Biochemist: The target is a copper-binding protein from Pseudomonadota: MTIRNNIILAGLAATCIYFSAATAHHSHGNYEMTEYTHLEGTVMELHWMNPHTWIYLEVQDGNEEAMVWALEGGSPGALLRGGWEPDTIEAGDEITVRCHRLKDDSNGCLLGFIALPGGEEKEFD

The starting binder is a nanobody, numbered sequentially along the chain: QLQLVESGGGLVQAGGSMRLSCAASRNIPIIYAGWHRQAPGKQRELVAKIHDESTNYADSVKGRFTISRDNTKNTVYLQMNSLKVEDTAVYYCAAVILGKPALYWGQGTQVTVSS

Here is the predicted structure of the unmutated complex.
């Protein structure tokens, strides 16, 4: 009698594992984590939100049309512990970043570090 | 699944007007949107872009085309006036969606301007 109840537990555990694996296939696996991409641009918007803060950056490439980059940052809690506040970076600010670009070369990037003009790089992860 | 859906294309006489719409299939804020076009045998080119109240246009359409948005409907519009035969193309909507790292594209809508 007890041996057959293990099949039910294994099925539930497998289901939970599959759901967890499905959620684990999200955005972070799509970034090229082995190198940094460097961007410089003007902040269009910053969204202080869970589970990740988002910065949208307009990047000028010479005389070409400027392009919008979606920058995924850390959670508000992690950023506060790192000394960031919601208004430290505002729309219109010029910043430089190093981040991990999407593997498909689209304009998405996982933030590592941000520098304000004249300032040192600071972790935004 | 989130999708961008274009509508409003078709056939119009030169000098006429047409309005294109682009709507997100879910109510998630659009951060940035643009209209691109691709004429036969040519590369896709940016026509107009919008972020908040800020708009930019290709030189070939300035004064004739107007991009706008209705945030309550998550919809972006392209009003095309004084249409010319050279405006004939497939028009694509592109958008950056809050909380998504990828640029989204619509399937395109054909605009044909006849003389």
């Amino acid at each position: 009698m007890t041996i057959r109840n293990n099949i039910i537990l294994a099925g539930l555990a497998a289901t939970c594992i599959y759901f967890s694996a499905a959620t684990a296939h999200h955005s972070h696996g799509n970034y090229e984590m082995t190198e940094y991409t460097h961007l410089e641009g003007t902040v269009m918007e910053l969204h202080w939100m869970n589970p990740h803060t988002w910065i949208y950056l307009e990047v000028q490439d010479g005389n070409e049309e400027a392009m919008v980059w979606a920058l995924e940052g850390g959670s508000p809690g992690a950023l506060l512990r790192g000394g960031w506040e919601p208004d430290t970076i505002e729309a219109g600010d010029e910043i430089t970043v190093r981040c991990h670009r999407l593997k498909d070369d689209s304009n998405g990037c996982l933030l590592g570090f941000i520098a304000l003009p004249g300032g040192e790089e600071k972790e935004f992860d | 699944q989130l999708q961008l859906v274009e509508s409003g294309g078709g056939l119009v006489q030169a000098g006429g007007s047409m309005r294109l719409s682009c709507a997100a299939s879910r109510n998630i804020p659009i951060i940035y949107a643009g209209w691109h076009r691709q004429a036969p045998g040519k590369q896709r080119e940016l026509v107009a872009k919008i972020h908040d109240e800020s708009t930019n246009y290709a030189d070939s359409v300035k004064g004739r085309f107007t991009i706008s948005r209705d945030n309550t409907k998550n919809t972006v519009y392209l009003q095309m006036n004084s249409l010319k035969v050279e405006d004939t193309a497939v028009y694509y909507c592109a958008a950056v969606i809050l909380g998504k790292p990828a640029l989204y594209w619509g399937q395109g809508t054909q605009v044909t301007v006849s003389s």

Where do they meet?

Structural biologist: Mostly on the target's strands, where Met44, His47, Trp54, Tyr56 and Val68 offer packing surfaces alongside acidic Glu45 and Glu58. Its loops add Met49, Glu65 and Leu102. The nanobody uses all three binding loops, CDR1 to CDR3, and a little framework. All the structures and binding effects here are computed, not measured.

Biochemist: Call the best design so far the parent. What does Asn56Ser do to it?

Structural biologist: It is predicted to be neutral. Neither asparagine nor serine at this CDR2 position keeps hold of the target, so the parent stays.

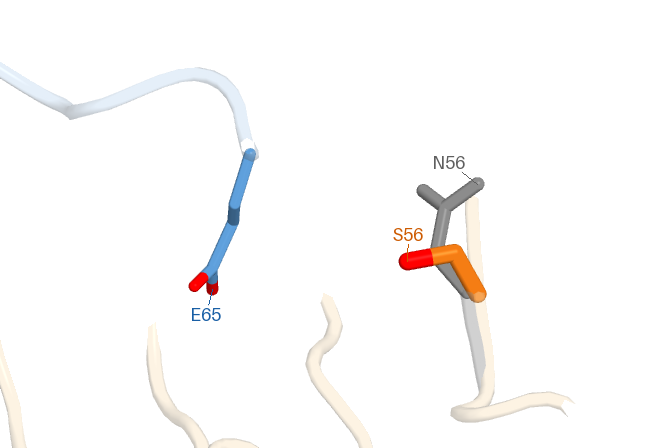
Asn56Ser is shown with target Glu65, with the old side chain gray, the new one orange and the target blue. Dashes in these pictures mark polar contacts in a single prediction; the text counts only contacts that most of the models share.

Biochemist: What about Ile31Phe with Lys49Leu?

Structural biologist: That is a large predicted loss. In the parent, CDR1's Ile31 rests against target Glu45, His47 and Tyr56, while CDR2's Lys49 forms a salt bridge with target Glu58. The candidate has no reliable placement. A bulky ring and a missing charge could both matter, but this pair cannot separate them.

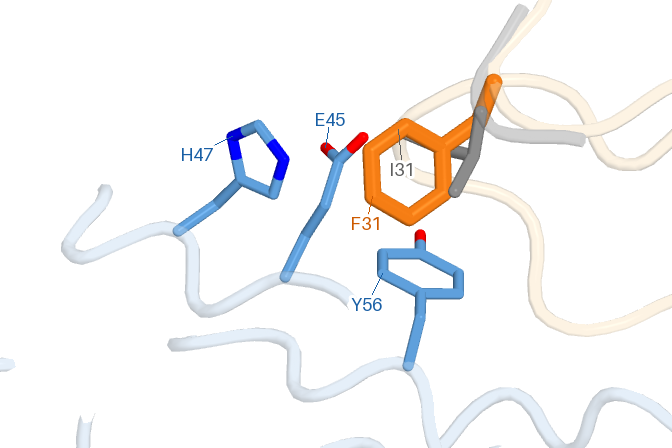
Ile31Phe is overlaid on the parent's pose, beside target Glu45, His47 and Tyr56.

Biochemist: And Leu98Asn, in CDR3?

Structural biologist: The predicted effect is strongly negative. Leu98 nestles against target His47, Met49 and Tyr56, and with asparagine no convincing complex emerges. An amide is similar in size but costly to take out of water, so it probably suits this patch poorly.

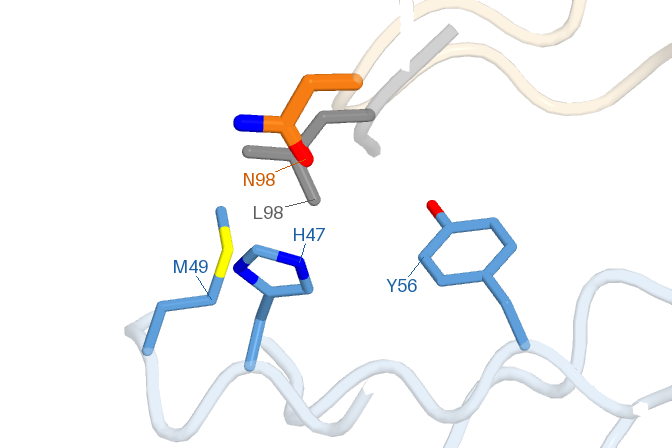
Leu98Asn is overlaid on the parent's pose, beside target His47, Met49 and Tyr56.

Biochemist: How does Lys49Leu fare alone?

Structural biologist: It is predicted to be deleterious. Leucine cannot pair with target Glu58, and the binder's position becomes uncertain. The loss is smaller than for the double edit, suggesting that Ile31Phe adds harm there.

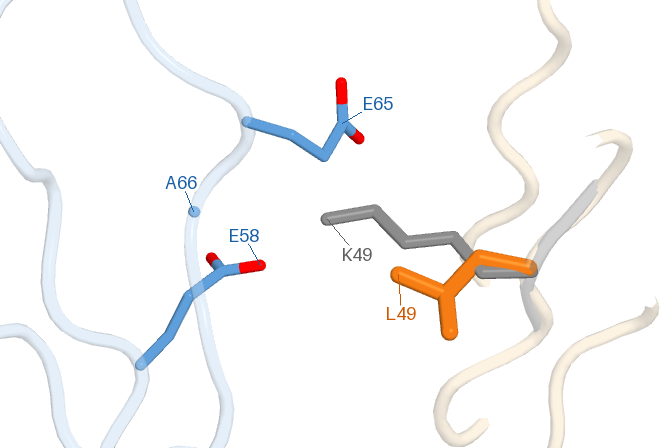
Lys49Leu appears on the parent's pose with target Glu58, Glu65 and Ala66.

Biochemist: What happens with Leu98Phe?

Structural biologist: A large predicted loss follows. Leucine's fit against target His47, Met49 and Tyr56 gives way to no dependable arrangement. Since both asparagine and phenylalanine do badly, the position seems to need leucine's shape as well as its hydrophobicity.

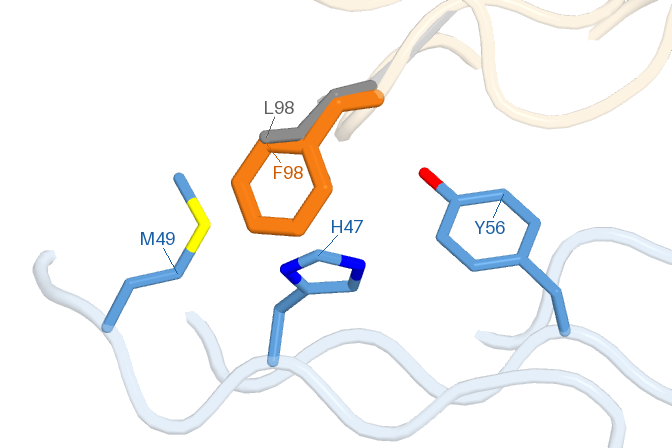
Leu98Phe appears on the parent's pose with target His47, Met49 and Tyr56.

Biochemist: And Ile97Trp together with Gly99Trp?

Structural biologist: The pair is predicted to be strongly deleterious. Binder Ile97 only grazes target Tyr56, whereas Gly99 hydrogen-bonds to it through the backbone. Two large rings may crowd or reshape CDR3, though the candidate's placement is too uncertain to tell.

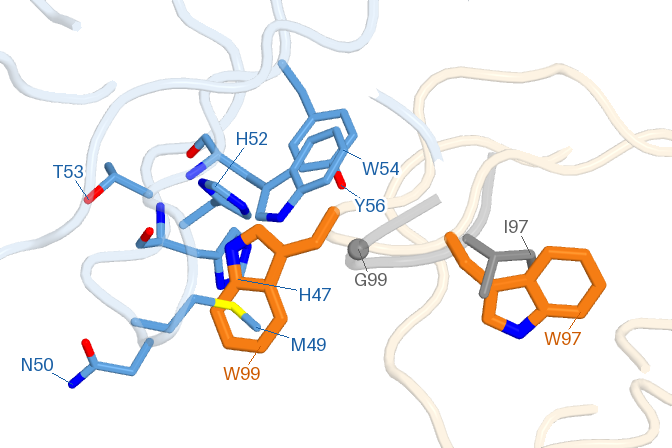
Ile97Trp and Gly99Trp are overlaid on the parent's pose, near target His47, Met49, Trp54 and Tyr56.

Biochemist: What does Ala102Gly do?

Structural biologist: It brings a predicted gain and becomes the parent. Binder Ala102 has no lasting contact, but with glycine the pose shifts and this part of CDR3 brushes target Ala70, Leu102, Ser106, Asn107 and Gly108. Losing the methyl group may let the backbone bend or approach more closely.

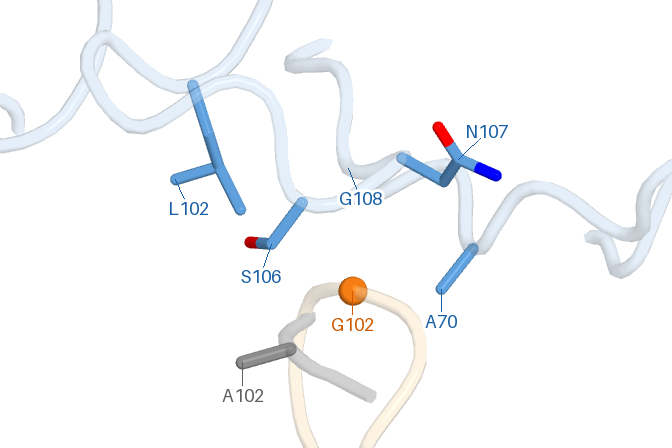
Ala102Gly is shown with target Ala70, Leu102, Ser106, Asn107 and Gly108.

Biochemist: On that parent, how is Tyr32His?

Structural biologist: Its predicted effect is strongly negative. Tyr32 in CDR1 lies against target Met44 and Val68, and the histidine candidate cannot be placed with confidence. A smaller, more polar ring probably covers those hydrophobic side chains less well.

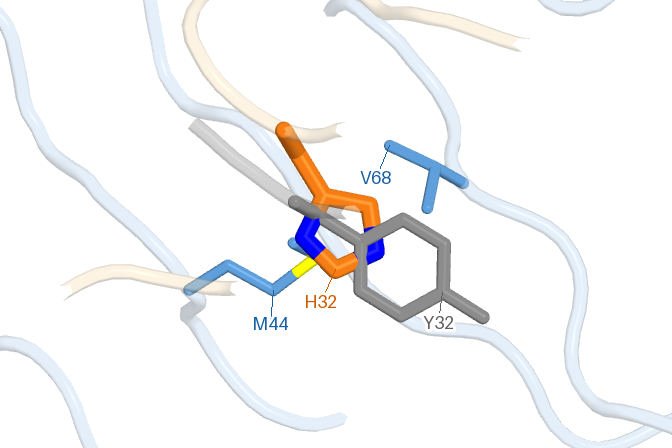
Tyr32His is shown with target Met44 and Val68.

Biochemist: What about Gly99Trp by itself?

Structural biologist: That gives a predicted loss. Tryptophan keeps the backbone hydrogen bond to target Tyr56 and adds packing against Met49 and Trp54, but binder Ile31 loses touch with target Glu45. Making room for the ring may disturb the fit elsewhere, so an added contact need not help.

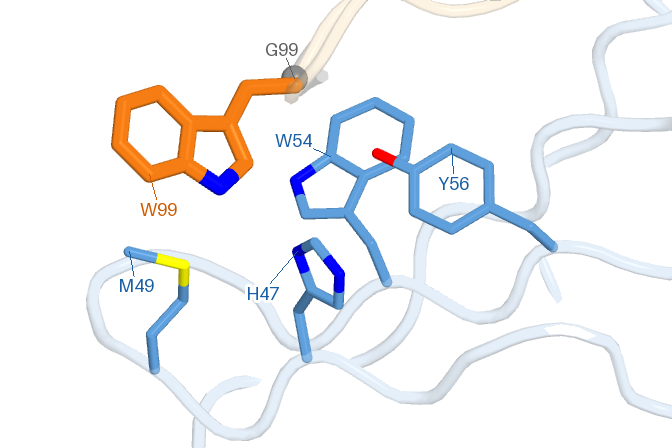
Gly99Trp is shown near target His47, Met49, Trp54 and Tyr56, with the parent overlaid on the candidate's pose.

Biochemist: And Leu103Asp?

Structural biologist: It is predicted to be beneficial, and is carried forward with Ala102Gly. In CDR3, Leu103 shares a hydrogen bond with target Ser106, backbone to backbone. Aspartate bonds instead to the backbone of target Asn107. A short carboxylate is a good acceptor for backbone amides, which may explain why it suits this target loop.

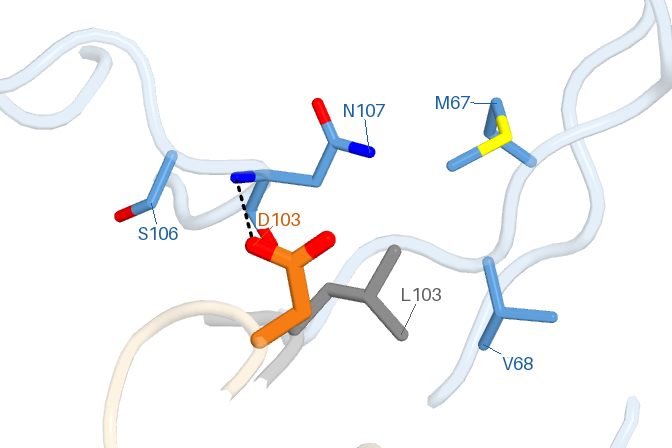
Leu103Asp is shown with target Met67, Val68, Ser106 and Asn107.

Biochemist: How do His51Met and Pro101Met fare together?

Structural biologist: The predicted loss is large. His51 in CDR2 sits against target Met44 and Glu45, hydrogen-bonding to the latter, while Pro101 in CDR3 meets target Trp54 and Leu102. The candidate finds no trustworthy pose. Methionine offers neither histidine's hydrogen-bond donor nor proline's rigidity, and either edit could be responsible.

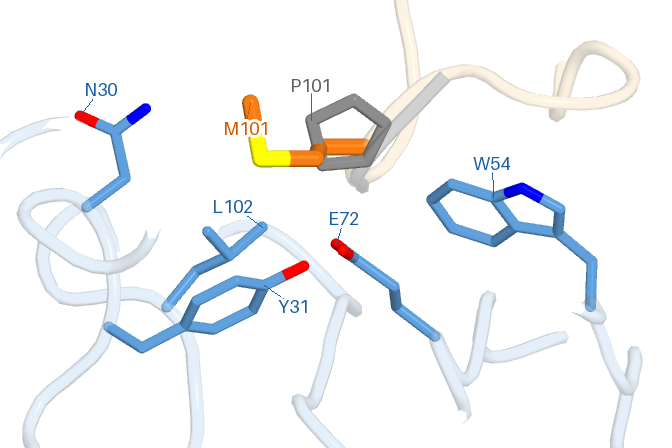
Pro101Met is shown with target Tyr31, Trp54 and Leu102.

Biochemist: What does reversing a charge with Lys100Glu do?

Structural biologist: The predicted effect is neutral, and the parent stays. Binder Lys100 skims target Trp54, Tyr56 and Ala70. The pose shifts with glutamate, which still skims Trp54 and Ala70, so the sign of the charge appears unimportant here.

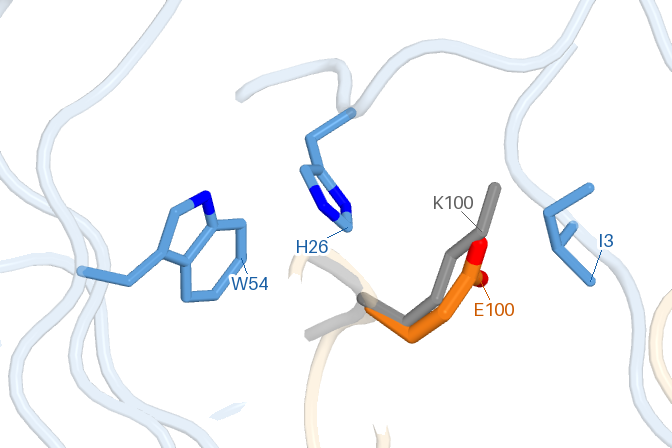
Lys100Glu is shown near target Ile3, His26 and Trp54, with the parent overlaid on the candidate's pose.

Biochemist: And Gly99Pro with Lys100Leu?

Structural biologist: Together they are predicted to be strongly deleterious. The parent has Gly99's backbone hydrogen bond to target Tyr56 and Lys100's light contacts, while the candidate has no well-defined placement. Proline restricts the backbone and lacks an amide hydrogen, making it a suspect, but this pair does not isolate it.

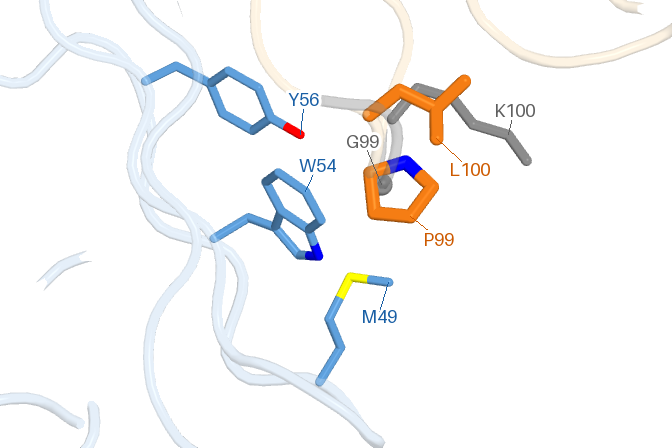
Gly99Pro and Lys100Leu appear on the parent's pose with target Met49, Trp54 and Tyr56.

Biochemist: What about Asp52Lys with Lys100Leu?

Structural biologist: The predicted effect is positive, and both edits join the parent. Asp52 in CDR2 puts a negative charge near target Glu45, whereas lysine packs against that glutamate. Binder Leu100 keeps only glancing contact with target Trp54 and Ala70. Relief of repulsion is a plausible reason, although neither edit is tested alone. Leucine being tolerated here also points toward proline as the trouble in the previous candidate.

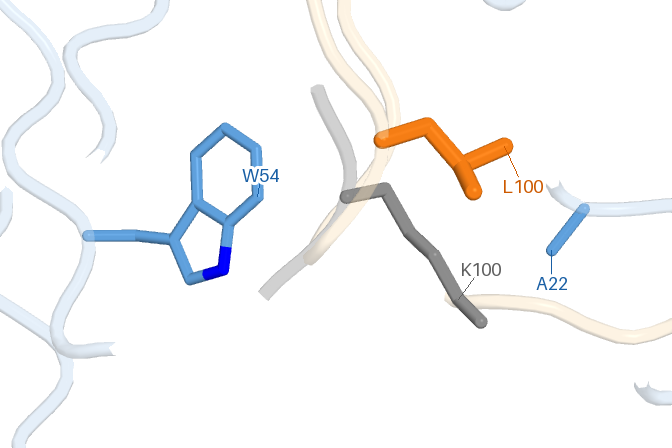
Lys100Leu is shown with target Ala22 and Trp54.

Biochemist: How does Tyr32Phe compare with that parent?

Structural biologist: It is a predicted loss. Binder Tyr32 now leans on target Val68, and phenylalanine reaches both Met44 and Val68 as the pose shifts. Those contacts don't explain the result, but tyrosine is preferred to both replacement rings.

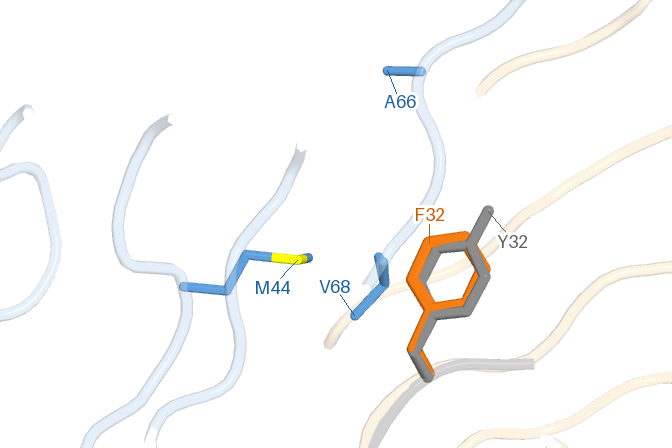
Tyr32Phe is shown with target Met44, Ala66 and Val68.

Biochemist: And His51Phe?

Structural biologist: That edit is predicted to be deleterious. Phenylalanine preserves the packing against target Met44 and Glu45 but cannot make histidine's hydrogen bond to Glu45. Binder Ile31 also loses its contact with that glutamate. Binder Lys52 gains a salt bridge to it, apparently too little to compensate.

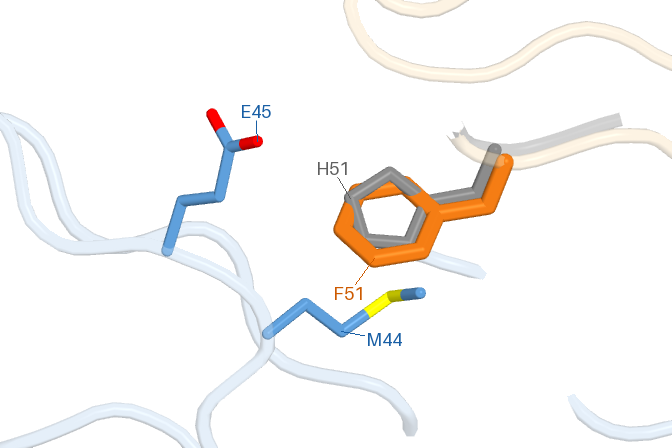
His51Phe is shown with target Met44 and Glu45.

Biochemist: What happens with Gly102Leu?

Structural biologist: The predicted effect is strongly negative. Glycine's light contacts around target Ser106 to Gly108 disappear, and the new leucine presses against target Leu102. The pose shifts, and binder Pro101 loses its own packing there. With glycine ahead of both alanine and leucine, there seems to be little room for a side chain.

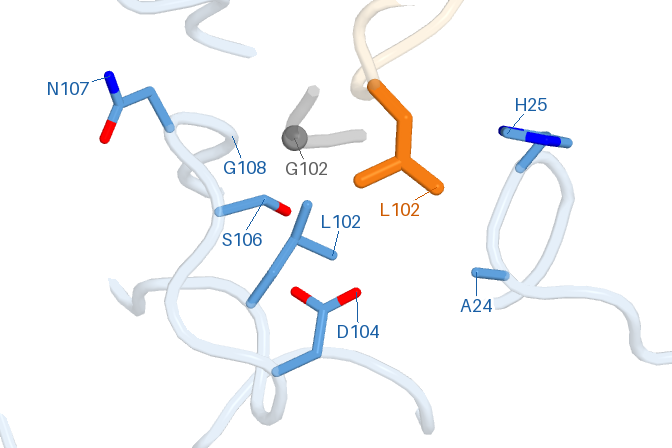
Gly102Leu is shown with target Ala24, His25, Leu102 and Ser106 to Gly108.

Biochemist: And Arg26Tyr with Tyr104Asn?

Structural biologist: They bring a large predicted loss. Binder position 26, in CDR1, has no persistent contact either way. Tyr104 in CDR3 brushes target His26, a contact asparagine does not keep, and the pose shifts. Such faint contacts explain neither the size of the loss nor which edit causes it.

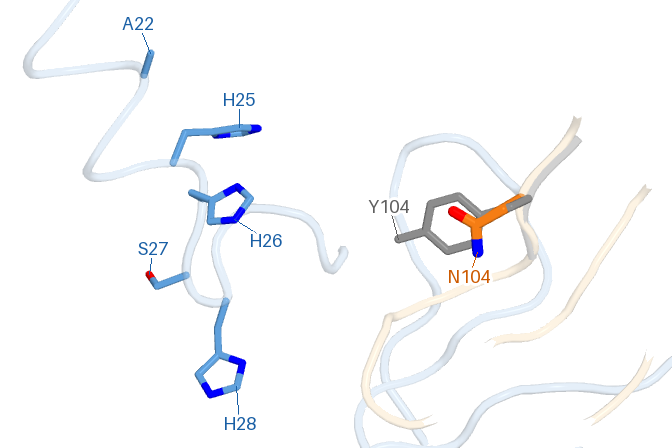
Tyr104Asn is shown with target Ala22, His25, His26, Ser27 and His28.

Biochemist: Which design comes out best overall?

Structural biologist: The one carrying Asp52Lys, Lys100Leu, Ala102Gly and Leu103Asp, a large predicted gain over the start, with a confidently modelled interface: QLQLVESGGGLVQAGGSMRLSCAASRNIPIIYAGWHRQAPGKQRELVAKIHKESTNYADSVKGRFTISRDNTKNTVYLQMNSLKVEDTAVYYCAAVILGLPGDYWGQGTQVTVSS

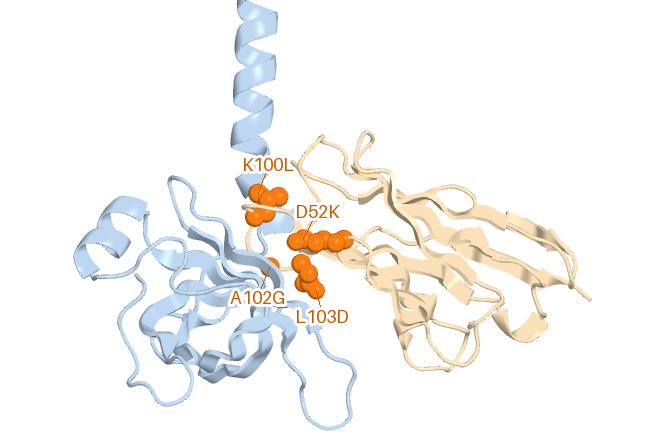
The final complex shows the target in pale blue and the binder in pale orange, with side chains that differ from the start as orange spheres.

Biochemist: So what does this target want from a binder?

Structural biologist: The predictions favor closely fitted hydrophobic packing. Binder Ile31, Val96 and Leu98 gather around target Tyr56, binder Tyr32 covers target Val68, and binder Pro101 meets target Trp54 and Leu102. Single edits support leucine at 98 and tyrosine at 32 most directly. From the framework, Gln1 and Leu46 add contacts with target His25 and Glu65.

Near target Glu45, they favor a hydrogen-bonding histidine at binder position 51 and, less certainly, lysine over aspartate at 52. Lysine is also preferred to leucine at 49, although its starting salt bridge is not among the final design's main contacts.

In CDR3, they favor glycine at 99 and 102, and aspartate at 103 to bond with the target's backbone, while 100 is tolerant. They disfavor adding bulk at those glycines, putting a polar or aromatic residue at 98, replacing the tyrosine at 32, and giving up the hydrogen bond at 51 for packing alone.